# Shaping a minibinder for a PTS system protein

The target is a PTS system protein from Bacillaceae, possibly a single domain of it: MKNILLACSSGMSTSLLVTKMEEVAKEQGIEVNIWAVGQDKAQTEMEKADVLLIGPQMRFMKKKFEKMASEYNLPLDVIDPVAYGRVDGKAVLNKALELIGD

The starting design is a 93-residue minibinder: SEEERRIQELQVVLDRLFAILLKFGRLDDFIRITKKLDEIDDLSAANILRIFRSIFDDLDDLVKRGGMATKESLDLLATAKAKIDEVERRVNQ

Backbone model:
Amino acid sequence: MKNILLACSSGMSTSLLVTKMEEVAKEQGIEVNIWAVGQDKAQTEMEKADVLLIGPQMRFMKKKFEKMASEYNLPLDVIDPVAYGRVDGKAVLNKALELIGD
Amino acid sequence: SEEERRIQELQVVLDRLFAILLKFGRLDDFIRITKKLDEIDDLSAANILRIFRSIFDDLDDLVKRGGMATKESLDLLATAKAKIDEVERRVNQ
């Protein structure tokens, strides 16, 4: 099970992206748990995550999230704005899996 | 803090305006404006607000000249400008 946390300001703008990522994971036979939270909940949800993806609207928060995430050794990055805007679930999922590494 | 809360409110307004850009197929504008957020090199309220004002001015021009002026988009822009003006007045006092 791969736990993928998305942080965005409202949580609402990413629901289609999450759906597309879940569809790709199913096609690839990868068990995933993908959820999105606003900035206020991101720190408390990091404990549950294997990777954090930051919405491009919140990219200026990356260093602050890195400080929070260091306690959990949680890999993170900002979602590529092209992939986000195109709702490219495959590109975003593949980036998440790459960051997890295993 | 009160400044952090107001900045978070501005982020919600920004997200809604970005959603409007994407709804109208303005992917290139969305990419360009999100990259302006890289200009925030420290998280002080003054620096964040300076960059947010530049971003909302850019969005205002795009919305009005790009055929995206609706009650929703114009109300969001007015809300953003009012909130930025309010925080800037408090910082100057």

The site on the target combines nonpolar surface, around Phe60 and across Pro56, Pro81, Val82, Tyr84 and Gly85, with polar residues such as Ser9, Gln39, Asp40, Gln57 and Arg59. The binder meets it mainly with its first two helices and the loop after them. All structures and binding effects here are computed predictions, not experimental measurements.

Each variant is built on and compared with the template, meaning the best design so far.

## 1. p.Ile40Trp

Binder Ile40, in the loop, rests against target Phe60. What happens with tryptophan here?

Prediction: The variant is a far poorer predicted binder and is dropped. Trp40 still meets Phe60, but binder Gln8 and Gln11 lose their hydrogen bonds to target Asp40 and Gln39, and binder Leu43 leaves target Lys64. The bulky ring probably pushes this end of the interface out of alignment.

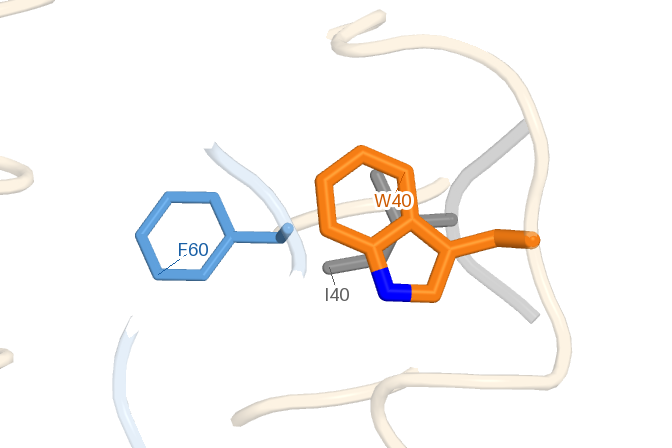
Binder p.Ile40Trp beside target Phe60, with the old side chain gray, the new one orange and the target blue. Each close-up shows one of several predicted models, with close polar atoms joined by dashes; the text counts only contacts that most of the models share.

## 2. p.Leu22Ile

In helix 1, binder Leu22 lies against target Tyr84 and Gly85. Does moving its branch point matter?

Prediction: Predicted binding is about the same, and the template stays. Ile22 keeps both partners, so either shape seems to fit.

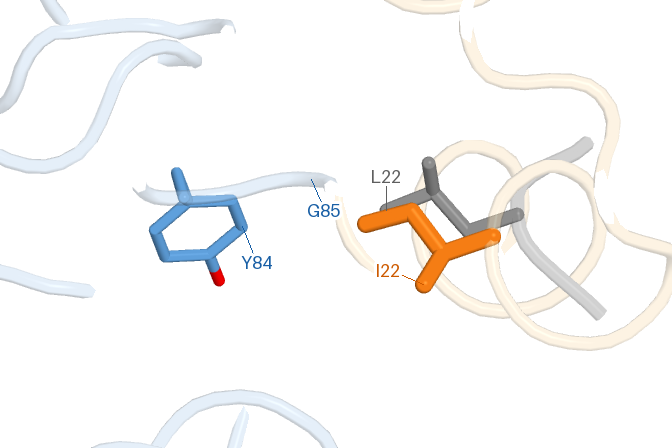
Binder p.Leu22Ile with target Tyr84 and Gly85.

## 3. p.Ile31Val

Binder Ile31, in helix 2, contacts target Pro81 and Val82. What does trimming a methyl group do?

Prediction: This variant comes out ahead in the prediction and becomes the template. Val31 holds the same contacts, while binder Leu27 now reaches target Val82. The smaller side chain may let the helix settle closer.

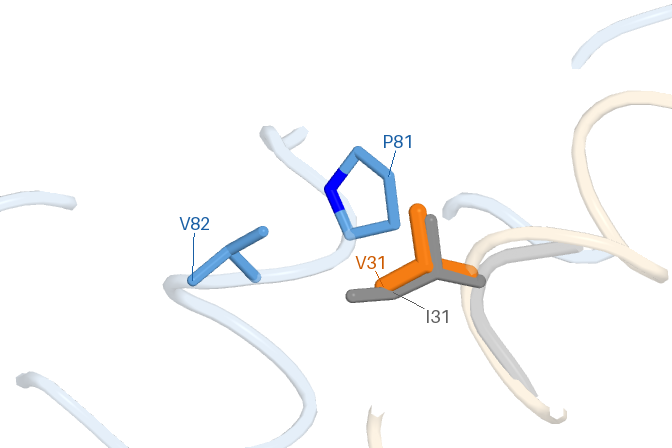
Binder p.Ile31Val with target Pro81 and Val82.

## 4. p.Glu4Ala

Binder Glu4, early in helix 1, only grazes target Lys64. How does alanine compare?

Prediction: The two come out about level, so Glu4 stays. Ala4 has no lasting contact with the target, and any attraction between glutamate and lysine probably adds little at this edge.

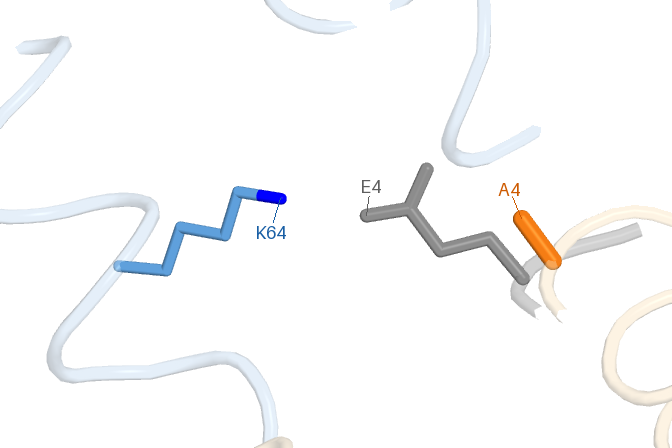
Binder p.Glu4Ala with target Lys64.

## 5. p.Asp38Met

In helix 2, binder Asp38 forms a salt bridge with target Arg59. What follows when methionine takes its place?

Prediction: The variant is predicted to bind far worse and is set aside. Met38 touches Arg59 but cannot pair with its charge, the likely cause. Binder Leu37 also loses target Arg59 and Phe60, and binder Asp15 loses its hydrogen bond to target Ser9.

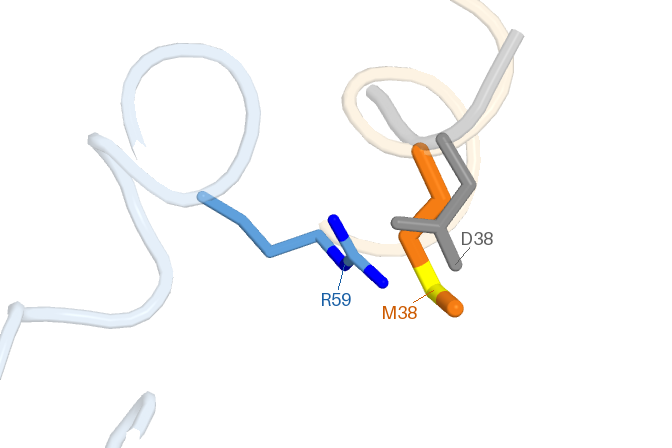
Binder p.Asp38Met with target Arg59.

## 6. p.Thr34Val

Binder Thr34, in helix 2, brushes target Pro56, Arg59 and Pro81. What if its hydroxyl becomes a methyl?

Prediction: The result is a better predicted binder, and Val34 joins Val31 in the template. It sits against Pro56 and Pro81, whose nonpolar rings probably suit a methyl better than a hydroxyl.

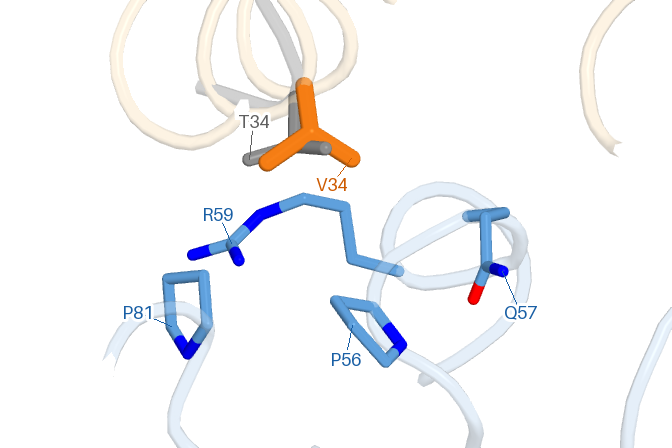
Binder p.Thr34Val with target Pro56, Gln57, Arg59 and Pro81.

## 7. p.Asp15Ser

In this template, binder Asp15 of helix 1 makes only faint contact with target Ser9 and Gln57. How does serine fare?

Prediction: Little changes in predicted binding, and Asp15 remains. Ser15 forms a hydrogen bond to Ser9, which may merely replace one to water.

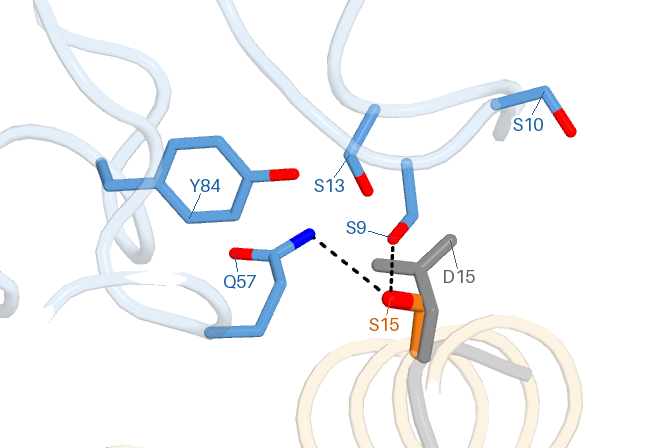
Binder p.Asp15Ser with target Ser9, Ser10, Ser13, Gln57 and Tyr84.

## 8. p.Leu27Phe and p.Ile40Met

Binder Leu27, in helix 2, covers target Val82, Gly85 and Arg86, while binder Ile40 meets target Phe60. What do phenylalanine and methionine do here?

Prediction: The pair falls far behind in the prediction and is discarded. Met40 keeps Phe60, but Phe27 loses Val82. Binder Gln11 loses its hydrogen bond to target Gln39, and binder Leu43 leaves target Met61. Either new shape could be disturbing the fit.

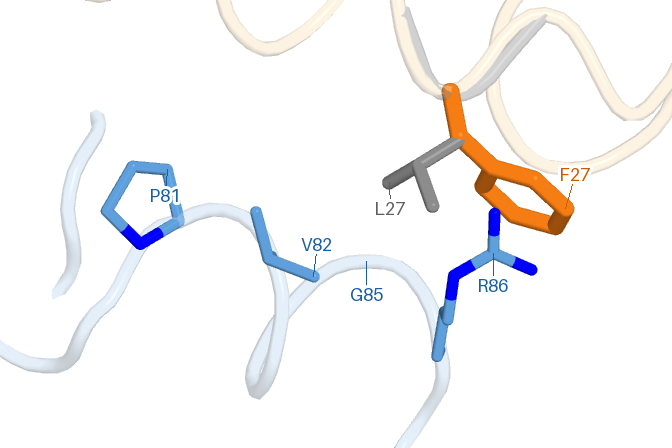
Binder p.Leu27Phe with target Pro81, Val82, Gly85 and Arg86.

## 9. p.Ala19Asn and p.Phe30Tyr

Binder Ala19, in helix 1, has no stable target contact, and binder Phe30, in helix 2, lies against target Pro56, Pro81 and Tyr84. What comes of adding polar groups to both?

Prediction: This variant is predicted to bind better, and both substitutions enter the template. Tyr30 keeps Pro81 and Tyr84 and trades Pro56 for target Gln57, with which it forms a hydrogen bond. Asn19 skims target Ser10, Ser13 and Gln57. The new bond is a plausible reason, but neither substitution is tested alone.

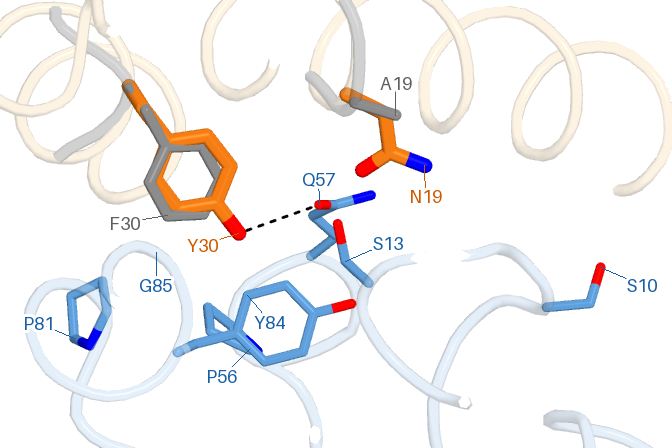
Binder p.Phe30Tyr and p.Ala19Asn with target residues including Ser10, Ser13, Gln57, Pro81 and Tyr84.

## 10. p.Ile48Val

From helix 3, binder Ile48 just reaches target Phe60. What is the effect of shortening it?

Prediction: The variant is predicted to bind about as well, leaving the template unchanged. Val48 loses touch with the target, suggesting that the faint contact matters little.

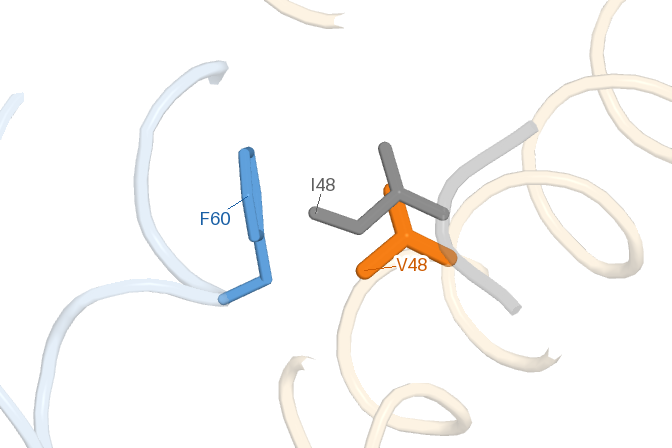
Binder p.Ile48Val with target Phe60.

## 11. p.Ile48Leu

What if binder Ile48, with its light touch on target Phe60, becomes leucine instead?

Prediction: The outcome is again about even, and Ile48 stays. Leu48 contacts Phe60 more fully, but other binder residues already surround that ring, perhaps leaving little to gain.

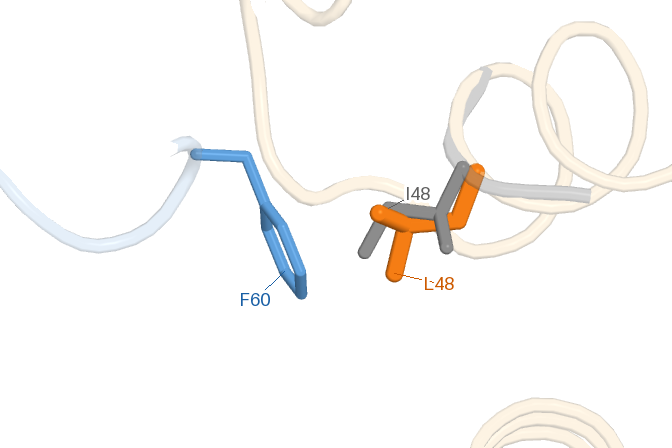
Binder p.Ile48Leu with target Phe60.

## 12. p.Leu27Lys

Binder Leu27 spans target Val82, Gly85 and Arg86. How does lysine do there?

Prediction: It makes a poorer predicted binder, so leucine is retained. Lys27 keeps only Gly85, which binder Leu22 no longer reaches. Lost nonpolar contact and a positive charge near Arg86 are both likely costs.

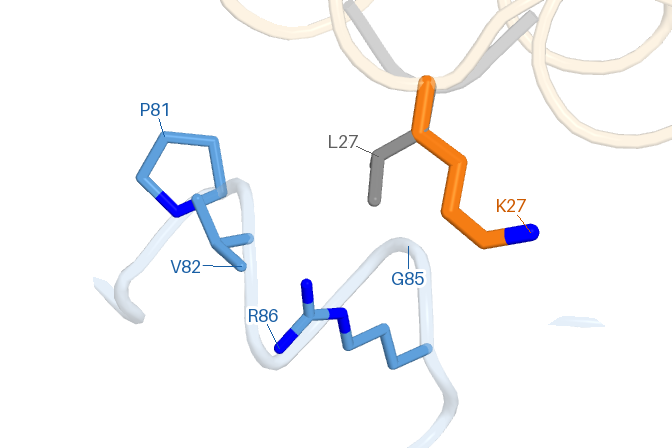
Binder p.Leu27Lys with target Pro81, Val82, Gly85 and Arg86.

## 13. p.Lys35Val

Binder Lys35, in helix 2, lightly touches target Arg59 and Pro81. Does valine make a difference?

Prediction: Predicted binding hardly moves, and the template is kept. Val35 makes the same marginal contacts, so the position appears peripheral.

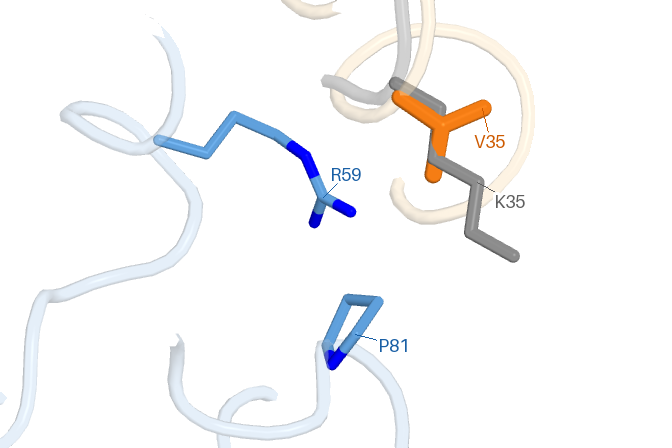
Binder p.Lys35Val with target Arg59 and Pro81.

## 14. p.Gln8Met and p.Asp38Asn

Binder Gln8, in helix 1, hydrogen-bonds to target Asp40, and binder Asp38 pairs with target Arg59. What happens with methionine and asparagine?

Prediction: The variant comes out behind in the prediction and is not kept. Met8 gives up Asp40 for target Gln39, Phe60 and Met61, including a backbone hydrogen bond with Gln39. Asn38 hydrogen-bonds to Arg59 without a salt bridge, and binder Leu37 and Leu43 lose contacts. The missing charge may be responsible, though Met8 could contribute.

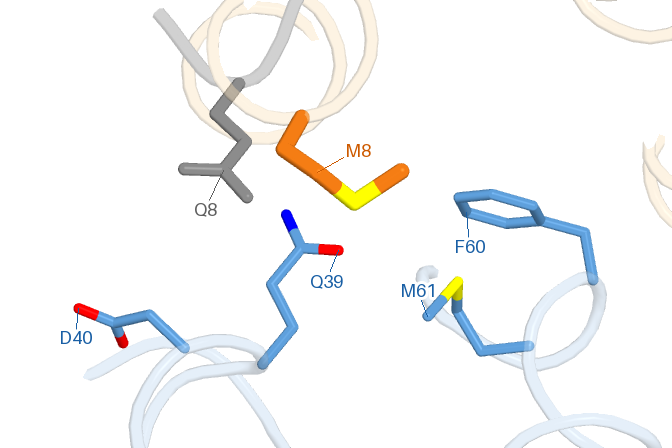
Binder p.Gln8Met with target Gln39, Asp40, Phe60 and Met61.

## 15. p.Tyr30Phe and p.Asp38Phe

Binder Tyr30 hydrogen-bonds to target Gln57, and binder Asp38 has its salt bridge to target Arg59. What if both become phenylalanine?

Prediction: This is a far poorer predicted binder, and the template stands. The binder shifts on the target, with Phe30 against target Tyr84 and Gly85, and Phe38 against target Pro56, Arg59, Val78 and Pro81. Both polar links vanish, as does the bond from binder Gln8 to target Asp40. Such links may help fix the binder's position.

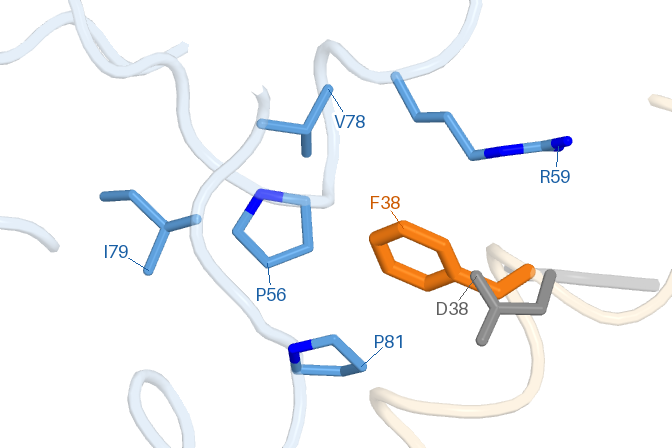
Binder p.Asp38Phe with target Pro56, Arg59, Val78, Ile79 and Pro81, the old binder overlaid on the new pose.

## 16. p.Asp38Glu and p.Leu43Ile

Binder Asp38 pairs with target Arg59, while binder Leu43, in the loop, nestles against target Phe60, Met61 and Lys64. How do their close chemical relatives compare?

Prediction: The variant is predicted to bind worse and is dropped. Glu38 touches Arg59 but forms no salt bridge despite its charge, and Ile43 only grazes Phe60 and Lys64. Binder Leu27, Tyr30 and Leu37 also lose contacts. Length or branching probably matters, but the two effects cannot be separated.

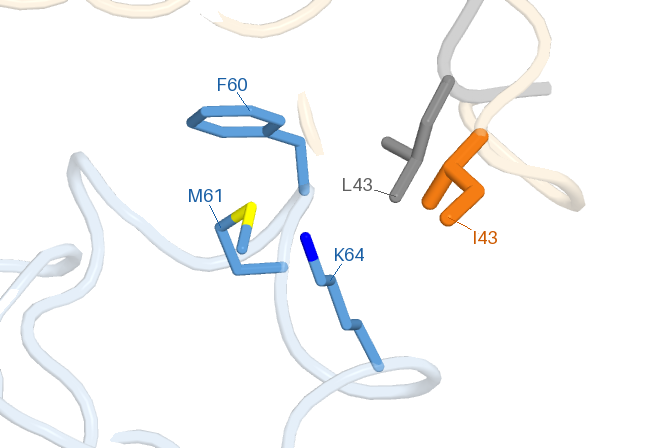
Binder p.Leu43Ile with target Phe60, Met61 and Lys64.

## The final design

The best design is variant 9, which carries p.Ala19Asn, p.Phe30Tyr, p.Ile31Val and p.Thr34Val and is predicted to bind far better than the start.

Its sequence is: SEEERRIQELQVVLDRLFNILLKFGRLDDYVRIVKKLDEIDDLSAANILRIFRSIFDDLDDLVKRGGMATKESLDLLATAKAKIDEVERRVNQ

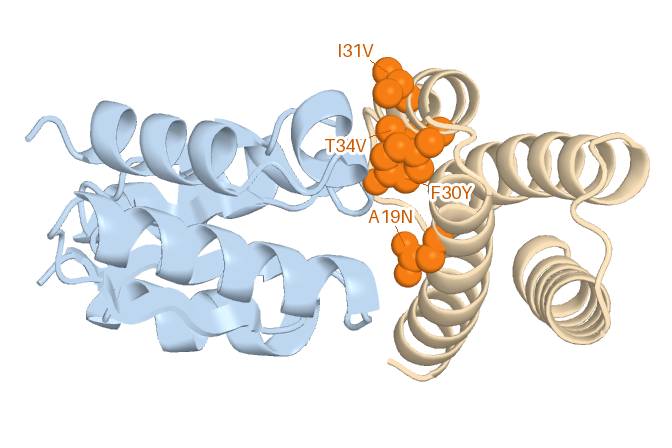
The final complex, with the target pale blue, the binder pale orange and side chains that differ from the start as orange spheres.

## What this target wants from a binder

The predictions favor compact, nonpolar valines at binder positions 31 and 34, facing target Pro56, Pro81 and Val82. They also favor binder Tyr30, hydrogen-bonded to target Gln57, in combination with Asn19. Opposite target Arg59 they prefer aspartate at position 38: every replacement tried loses the salt bridge and falls behind, although only methionine is tested alone.

The favored design keeps binder Leu27 against target Val82, Gly85 and Arg86, and binder Leu37, Ile40, Leu43 and Phe52 around target Phe60. Binder Gln8 and Gln11 supply hydrogen bonds to target Asp40 and Gln39. Binder positions 4, 15, 22, 35 and 48 accept the substitutions tried without clear gain. The predictions argue against tryptophan at position 40, lysine at position 27 and giving up the salt bridge at position 38.